Scientist: Which surface does this antibody Fv cover on YoeB, a putative mRNA interferase from Bacteroidota?

The target sequence is: MYNIDFTSYALEDLAKLKKSEPKAFKKVTKLIEELRTHPEMGTGHPKPLGSNRVGEWSRKITDKHRLIYTIDNEQIIVLVISAYGHYDDK

The starting binder is: VH: EVQLVQSGAEVKKPGSSVKVSCKASGYTFTNHFISWVRQAPGQGLEWMGEIRPDNGNTYYAQKFQGRVTITADESTSTAYMELSSLRSEDTAVYYCARDFDEIREGFAYWGQGTLVTVSS VL: NFMLTQPHSVSESPGKTVTISCTRSSGSTINLILQWYQQRPGSAPTTVIYRASIRSSGVPDRFSGSIDSSSNSASLTISGLKTEDEADYYCQSYDFSSLSEVFGGGTKLTVL

Folding the sequences together gives this model.
Amino acid sequence: MYNIDFTSYALEDLAKLKKSEPKAFKKVTKLIEELRTHPEMGTGHPKPLGSNRVGEWSRKITDKHRLIYTIDNEQIIVLVISAYGHYDDK
Amino acid sequence: EVQLVQSGAEVKKPGSSVKVSCKASGYTFTNHFISWVRQAPGQGLEWMGEIRPDNGNTYYAQKFQGRVTITADESTSTAYMELSSLRSEDTAVYYCARDFDEIREGFAYWGQGTLVTVSS
Amino acid sequence: NFMLTQPHSVSESPGKTVTISCTRSSGSTINLILQWYQQRPGSAPTTVIYRASIRSSGVPDRFSGSIDSSSNSASLTISGLKTEDEADYYCQSYDFSSLSEVFGGGTKLTVL
Repeated sequence: MYNIDFTSYALEDLAKLKKSEPKAFKKVTKLIEELRTHPEMGTGHPKPLGSNRVGEWSRKITDKHRLIYTIDNEQIIVLVISAYGHYDDK
Repeated sequence: EVQLVQSGAEVKKPGSSVKVSCKASGYTFTNHFISWVRQAPGQGLEWMGEIRPDNGNTYYAQKFQGRVTITADESTSTAYMELSSLRSEDTAVYYCARDFDEIREGFAYWGQGTLVTVSS
Repeated sequence: NFMLTQPHSVSESPGKTVTISCTRSSGSTINLILQWYQQRPGSAPTTVIYRASIRSSGVPDRFSGSIDSSSNSASLTISGLKTEDEADYYCQSYDFSSLSEVFGGGTKLTVL
């Protein structure tokens, strides 16, 4: 349904998870598979981000890591922005 | 110089198992994935699975799930691939291959290959 | 689940330029996890290009790689073609949904 595209940063993040955190890597791949059909709902508590990140979505990979992505419903594309660490600003 | 040196050719009967070894040298064995890739005569390359030796993290292609077991021995810097319930269509050259320094997907170095022939 | 489609064969004369395509099927966009391997008859594969465009150590600069998002494809280009370039060429990527490495079907390059 949706084409899944990745930024270079997202690919680097996924490589770090595959290398060092296999449980997180397996979780994020299941989340990415859901993005193909239902990017706004499903596992990992999908939610739209507000304020400084309008247009971005978040799903929980683990307590430490979040999957950040955008949804283009005109082009039917999901762009995965990042997959490592937490987006909270401090 | 990274080297991957595989065990010698094998002739096996249907229903048996084969275990191919891949001895690695020239790098830190535990820092990289080792994959197994096979090629039947006249055919293309087919990925079977991989292991990261430091934590035993393994991934298998679904076609081989349940028949393939990939292991690693850190003390000898050797990876192994065991394929069970052999059939004639398992006749192939089996390669081991190591990932890149920069990425975890794909193969920077290849072993010389091991011919496994399955015949009655 | 995606496939990588390559032409079965290509041929060209020595000194000319050849391009081998690798087209990714539906479900995701071609990306930088894209490698090219060369396999001469009777030999193990060797890595030519990784990350779509980076040459492996020792590979001549007449080998180049690229991707084209609009056609969802990658290309291996060999200029100044030599008879020693006659080989099978495979592209390869990674499928995050099946956690698997994926090869193209391979392309036989003949140098006339």

Colleague: It covers a lysine-rich helical face with exposed hydrophobic side chains, plus a neighbouring strand. All structures and outcomes here are computed predictions, not measurements. Binder residues carry HC or LC for heavy or light chain, and bare residues are the target's, each chain numbered sequentially. Every variant is compared with the parent sequence, the best design so far.

Scientist: Does HC N57Y make this binder stickier to the target?

Colleague: Yes, it is predicted to be stickier, and it becomes the parent sequence. In CDR-H2, the asparagine hydrogen-bonds to the K18 backbone and rests against P22. Tyrosine gives up that bond but keeps P22 and reaches K26, adding packing and a hydrogen bond that may explain the gain.

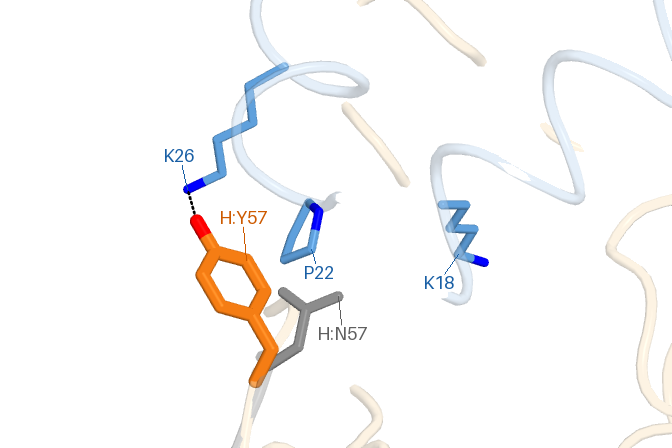
HC N57Y near K18, P22 and K26, with the old side chain gray, the new one orange and target residues blue. Throughout, dashed lines are the polar contacts of just the one model drawn; the text follows the consensus of the predictions, so the two can differ.

Scientist: How does HC R104D alter the way the binder recognises the target?

Colleague: Predicted recognition worsens. This CDR-H3 arginine only grazes S8 and E12, and aspartate merely brushes A15, K18 and K19. The cost may be indirect, since HC Y57 loses its hydrogen bond to K26.

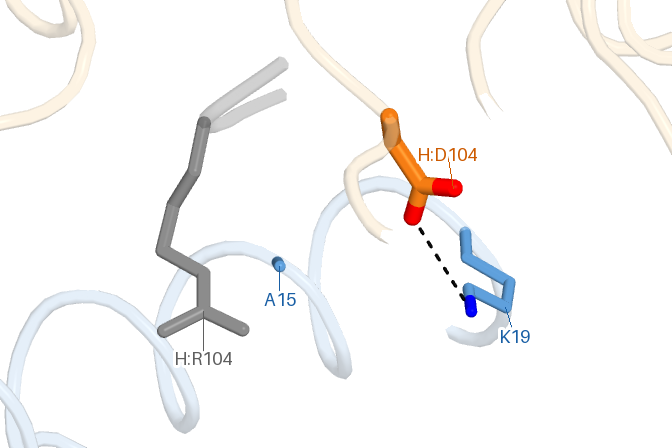
HC R104D near A15 and K19, with the old binder laid onto the new pose.

Scientist: Would HC F33M + HC Y59F + HC I103M + LC F96Y be a stronger or weaker candidate?

Colleague: Far weaker, by prediction, with no reliable pose. In the parent sequence, the three aromatic residues cover K18, K19 and the hydrophobic patch of F6, L11, L14 and F25. That packing may be disturbed, but no single substitution can be blamed.

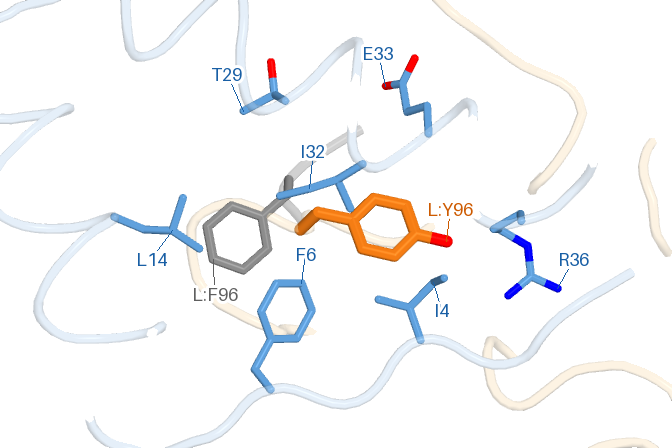
LC F96Y among I4, F6, L14, T29, I32, E33 and R36.

Scientist: If HC Y59G + HC I103E + LC S97K were made, would binding suffer?

Colleague: Yes, predicted binding suffers greatly, and the binder's placement becomes uncertain. Glycine removes the ring lying against K18 and F25, while the other substitutions put charges at positions that skim A15 and E33. Losing the ring is one plausible cause.

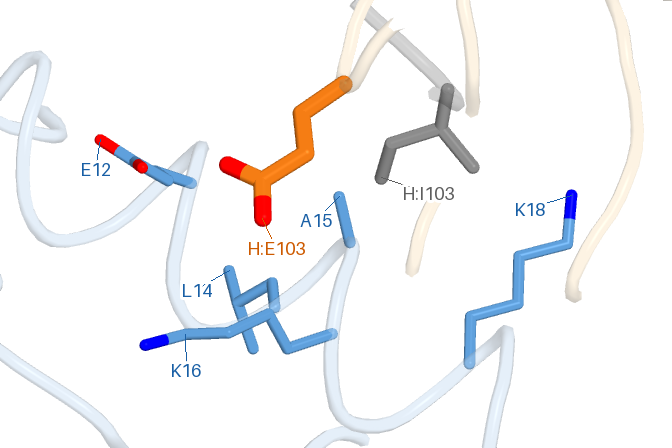
HC I103E laid onto the earlier pose, near E12, L14, A15, K16 and K18.

Scientist: Does HC E50W + HC R52N + LC T29N + LC L99W make the binder stickier?

Colleague: No, it is modelled as far less sticky, without a dependable pose. HC E50W removes the acid that pairs with K18, and LC L99W puts a bulky ring where leucine fits against F25, K26 and T29. Either could hurt, though the four effects cannot be separated.

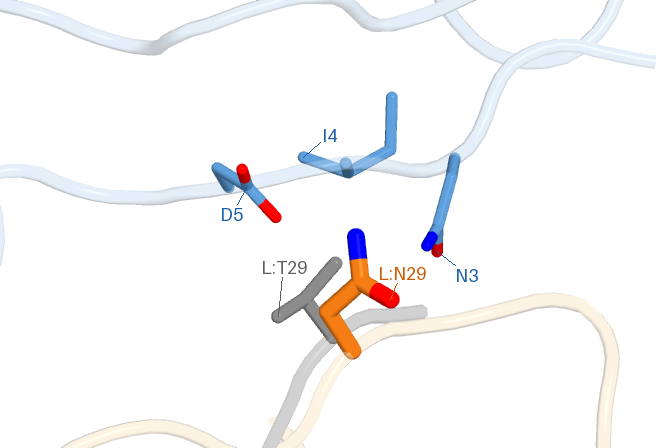
LC T29N laid onto the earlier pose, beside N3, I4 and D5.

Scientist: How does LC T29Y + LC L32E alter recognition?

Colleague: Recognition is predicted to improve, and both CDR-L1 substitutions carry forward. Tyrosine trades hydrogen bonds with N3 and I4 for packing across N3, D5 and I77. Where leucine hardly reaches S8 and L11, glutamate lies against both and hydrogen-bonds to S8. Either change could supply the gain.

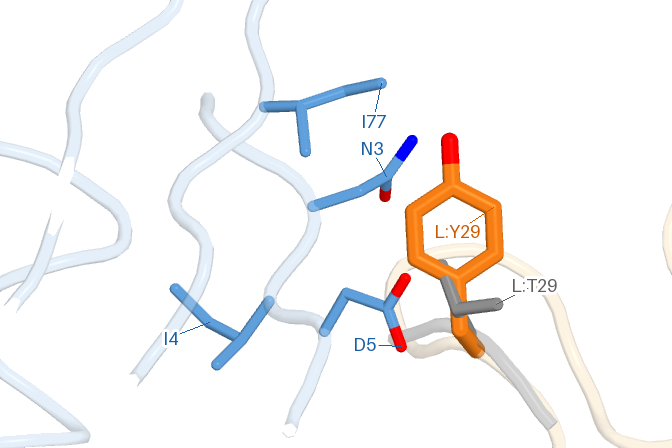
LC T29Y beside N3, I4, D5 and I77.

Scientist: Would HC R52N + LC Y29T + LC E101H be a stronger or weaker candidate?

Colleague: Stronger, the prediction suggests, making this the parent sequence. Asparagine hydrogen-bonds to the K19 backbone, perhaps suiting that lysine better than a positively charged arginine pressed against it. The restored threonine regains its backbone bond to I4. Histidine gives up a salt bridge to K18, a loss this combination tolerates.

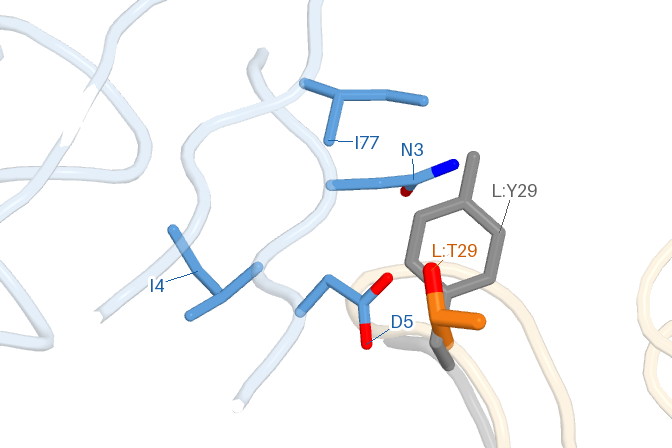
LC Y29T beside N3, I4, D5 and I77.

Scientist: Would binding suffer with HC N31F + LC T29F + LC I33W + LC Y94E?

Colleague: Yes, it is expected to suffer badly. Hydrogen bonds from HC N31 to K19 and from LC T29 to I4 disappear, as does the packing of LC Y94 against K18 and F25. Tryptophan still meets L11. The damage may be shared among several sites.

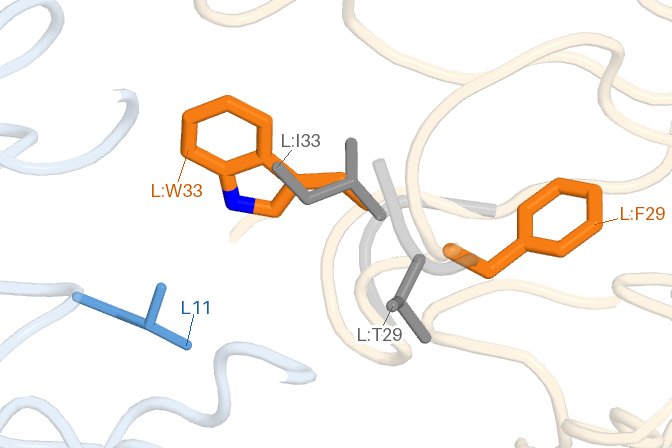
LC T29F + LC I33W with L11, the old binder laid onto the new pose.

Scientist: Does LC S28M + LC F96N + LC S97R make it stickier?

Colleague: No, less sticky in the prediction. Methionine gains packing against I4 and F6, and arginine turns a hydrogen bond with E33 into a salt bridge, though close to positive R36. Small, polar asparagine cannot replace the CDR-L3 phenylalanine spanning F6, L11, L14, F25 and T29, which may outweigh those gains.

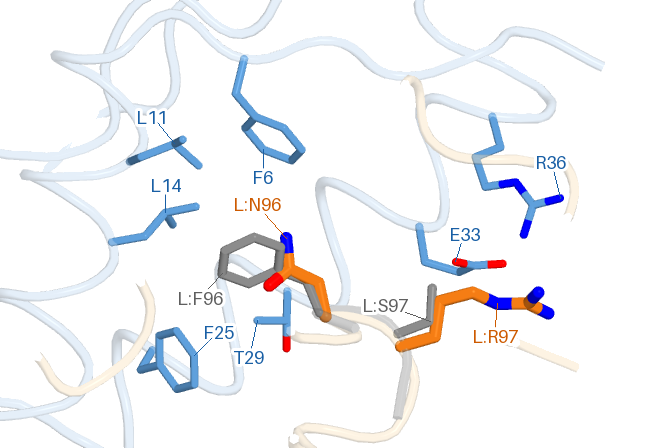
LC F96N + LC S97R with F6, L11, L14, F25, T29, E33 and R36.

Scientist: What does LC L99E do to recognition?

Colleague: Predicted recognition is essentially unchanged, so leucine stays. Glutamate keeps the packing against F25, K26 and T29, adding a salt bridge to K26 and a hydrogen bond to T29. The cost of stripping water from its charge may cancel those benefits.

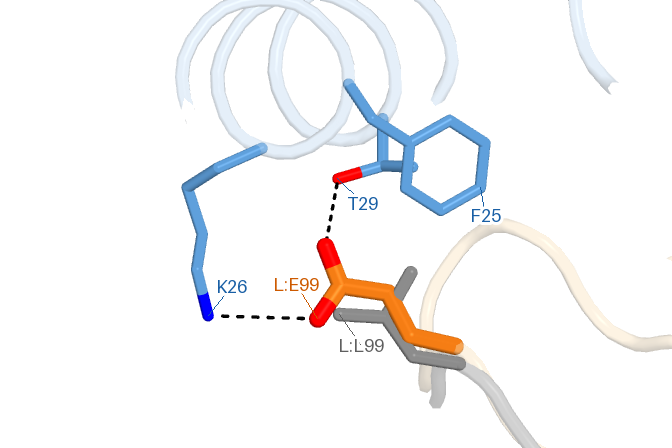
LC L99E against F25, K26 and T29.

Scientist: Is LC N31D + LC I33F a stronger or weaker candidate?

Colleague: Far weaker, as modelled. Both original residues lean on L11. Phenylalanine keeps that contact but aspartate does not, and CDR-H3 loses packing against L11, A15 and K18. Added charge or bulk here may unsettle the neighbouring loop.

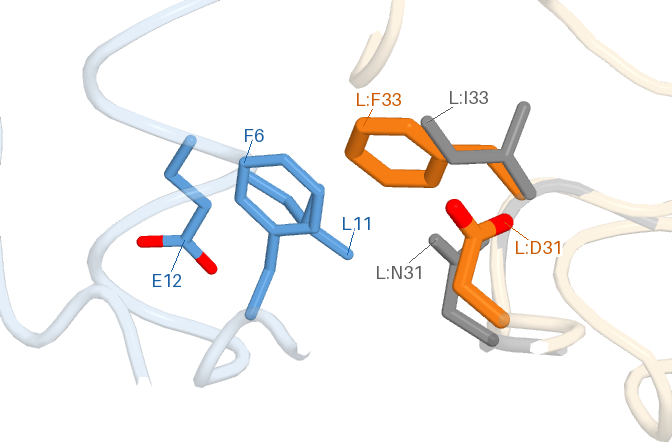
LC N31D + LC I33F near F6, L11 and E12.

Scientist: If LC I33S were made, would binding suffer?

Colleague: No, it is predicted to hold about steady, and the parent sequence stays. Serine scarcely reaches L11, which isoleucine sits against, so this particular contact seems to contribute little.

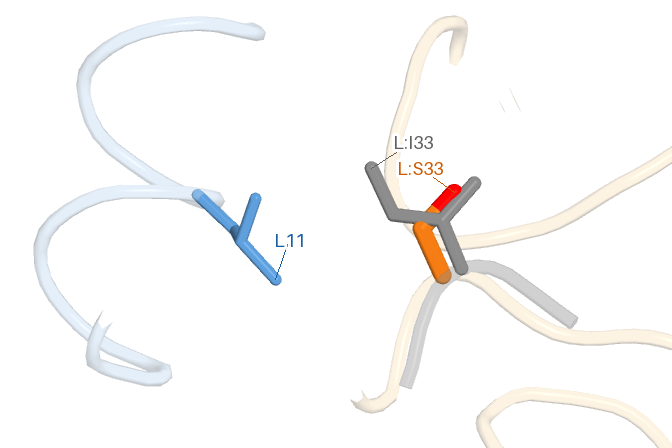
LC I33S beside L11.

Scientist: Does HC E50Y make the binder stickier?

Colleague: No, it is computed to be far less sticky. Tyrosine touches K18 but cannot reproduce glutamate's salt bridge, and HC Y59 loses its hold on K18 and F25. This lone substitution suggests that the site needs a negative charge, has little room for a ring, or both.

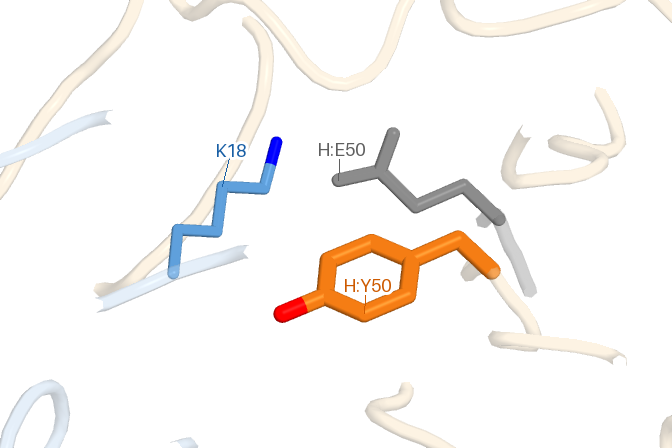
HC E50Y beside K18.

Scientist: How does HC Y57L + LC T29W + LC F96I + LC L99S change recognition?

Colleague: Modelled recognition worsens. Leucine keeps contact with P22, but tryptophan loses the strand at I4 and D5. Isoleucine retains only F6 from the hydrophobic patch, and serine falls short of packing against F25 and T29. Thinner hydrophobic coverage probably contributes.

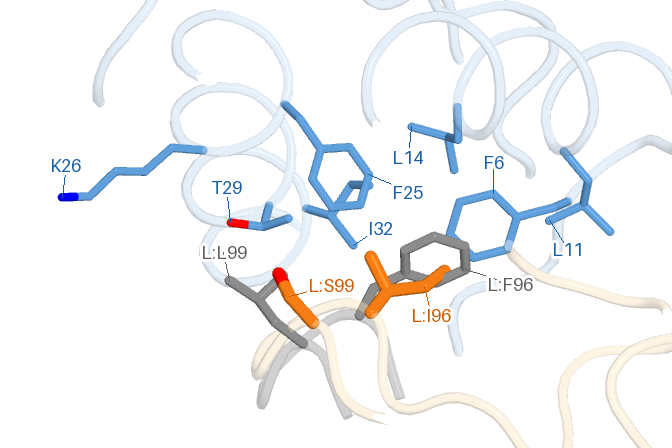
LC F96I + LC L99S with F6, L11, L14, F25, K26, T29 and I32.

Scientist: Would LC S28R be a stronger or weaker candidate?

Colleague: Weaker, according to the prediction. Serine only skims N3, I4 and R36. Arginine forms a salt bridge with E33 but approaches R36, while LC S97 loses its hydrogen bond to E33. Repulsion and that lost bond may outweigh the new pairing.

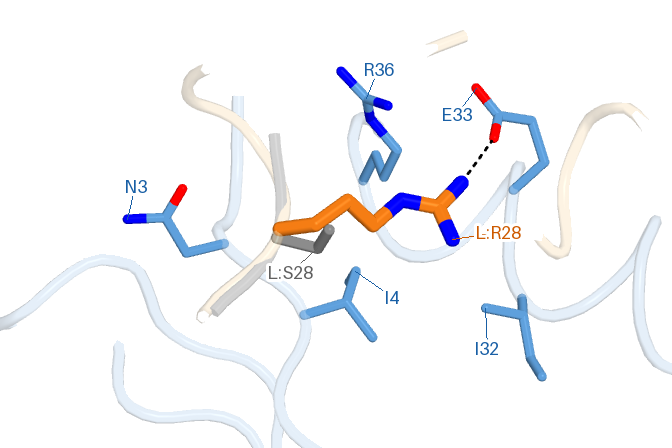
LC S28R near N3, I4, I32, E33 and R36.

Scientist: Would HC I103P + LC E32P + LC Y94F + LC L99N cause binding to suffer?

Colleague: Yes, severely in the prediction, and no trustworthy pose emerges. The replaced residues touch much of the helical face, from S8 to T29. Two prolines could distort their loops, and asparagine is a poor match for F25, but the cause remains unresolved.

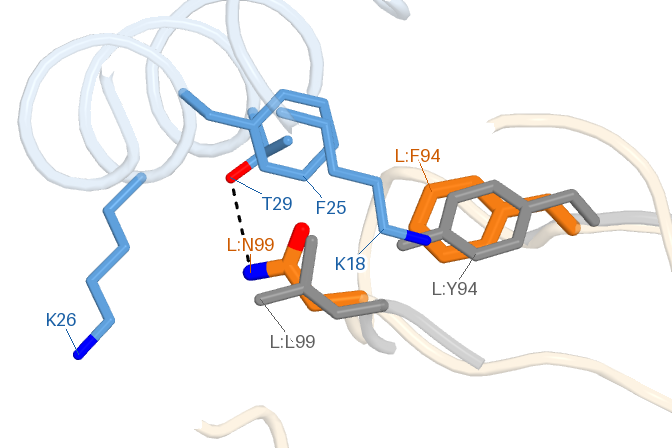
LC Y94F + LC L99N near K18, F25, K26 and T29.

Scientist: Does HC Y57E + HC I103L + HC E105L + LC S28G make it stickier?

Colleague: Yes, stickier as predicted, and all four carry forward. HC E57 keeps P22 and adds a salt bridge to K26. HC L103 shifts from A15 and K18 to A15, K16 and K19, while HC L105 covers A15 and K18, where glutamate has no lasting contact. LC G28 only brushes the strand, but LC T29 gains hydrogen bonds to D5. Charge pairing and packing may both help.

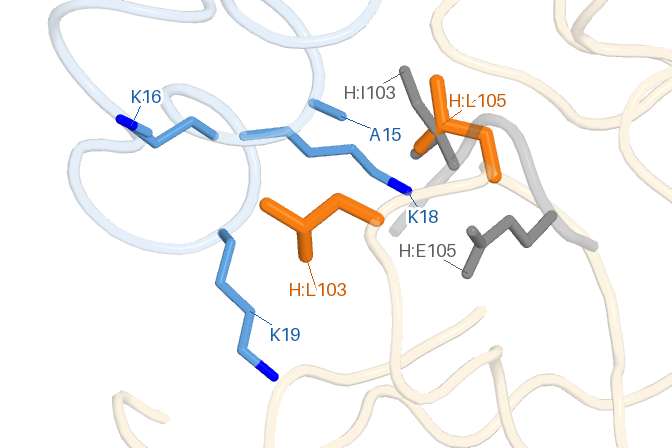
HC I103L + HC E105L near A15, K16, K18 and K19, with the old binder laid onto the new pose.

Scientist: How does HC N55S + HC Y59F + LC G27I alter recognition?

Colleague: Recognition is expected to worsen. Serine loses faint contacts with K19 and P22, and phenylalanine keeps F25 and K26 but loses K18. Isoleucine forfeits glycine's backbone hydrogen bonds to I4 and R36, perhaps because a branched residue cannot adopt the same loop shape.

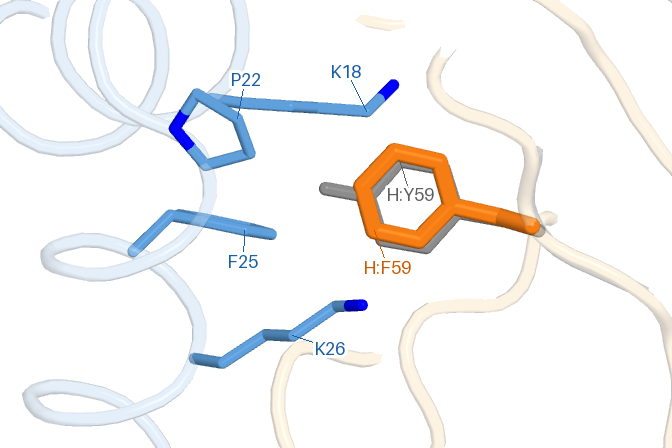
HC Y59F near K18, P22, F25 and K26.

Scientist: Which design ranks highest overall?

Colleague: The one carrying HC R52N + HC N57E + HC I103L + HC E105L + LC S28G + LC L32E + LC E101H. It is predicted to bind far better than the start, with a confidently modelled interface.

Its sequence is: VH: EVQLVQSGAEVKKPGSSVKVSCKASGYTFTNHFISWVRQAPGQGLEWMGEINPDNGETYYAQKFQGRVTITADESTSTAYMELSSLRSEDTAVYYCARDFDELRLGFAYWGQGTLVTVSS VL: NFMLTQPHSVSESPGKTVTISCTRSSGGTINEILQWYQQRPGSAPTTVIYRASIRSSGVPDRFSGSIDSSSNSASLTISGLKTEDEADYYCQSYDFSSLSHVFGGGTKLTVL

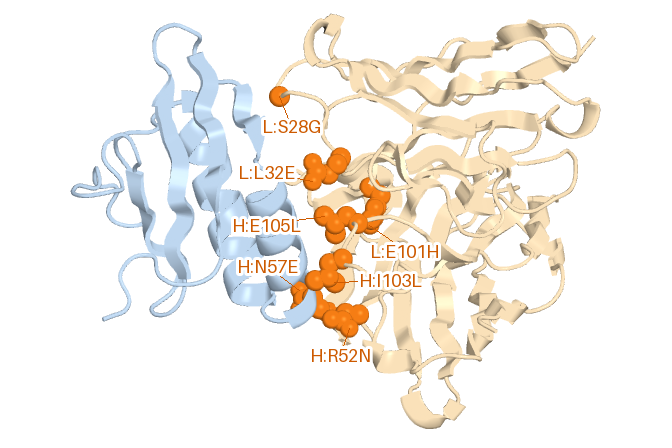
The final complex, with the target pale blue, the binder pale orange and side chains that differ from the start as orange spheres.

Scientist: What does this target want from a binder?

Colleague: The predictions favor an acid facing K18, supplied by HC E50, with HC F33, HC Y59 and LC Y94 laying rings against that lysine. They also favor broad hydrophobic coverage of F6, L11, L14 and F25 by LC F96, although the evidence for these rings comes from combined substitutions.

Around that core, the favored combinations put HC L103 and HC L105 against A15 and nearby lysines, neutral HC N52 at the K19 backbone, and LC E32 at S8. HC position 57 suits tyrosine or glutamate, both able to reach K26, while compact LC G27 and LC T29 hydrogen-bond to the strand. LC position 33 tolerates serine, and LC position 99 tolerates glutamate.

The predictions discourage a ring at HC position 50, aspartate at HC position 104, arginine at LC position 28 beside R36, and combinations that shrink the side chains covering the hydrophobic patch.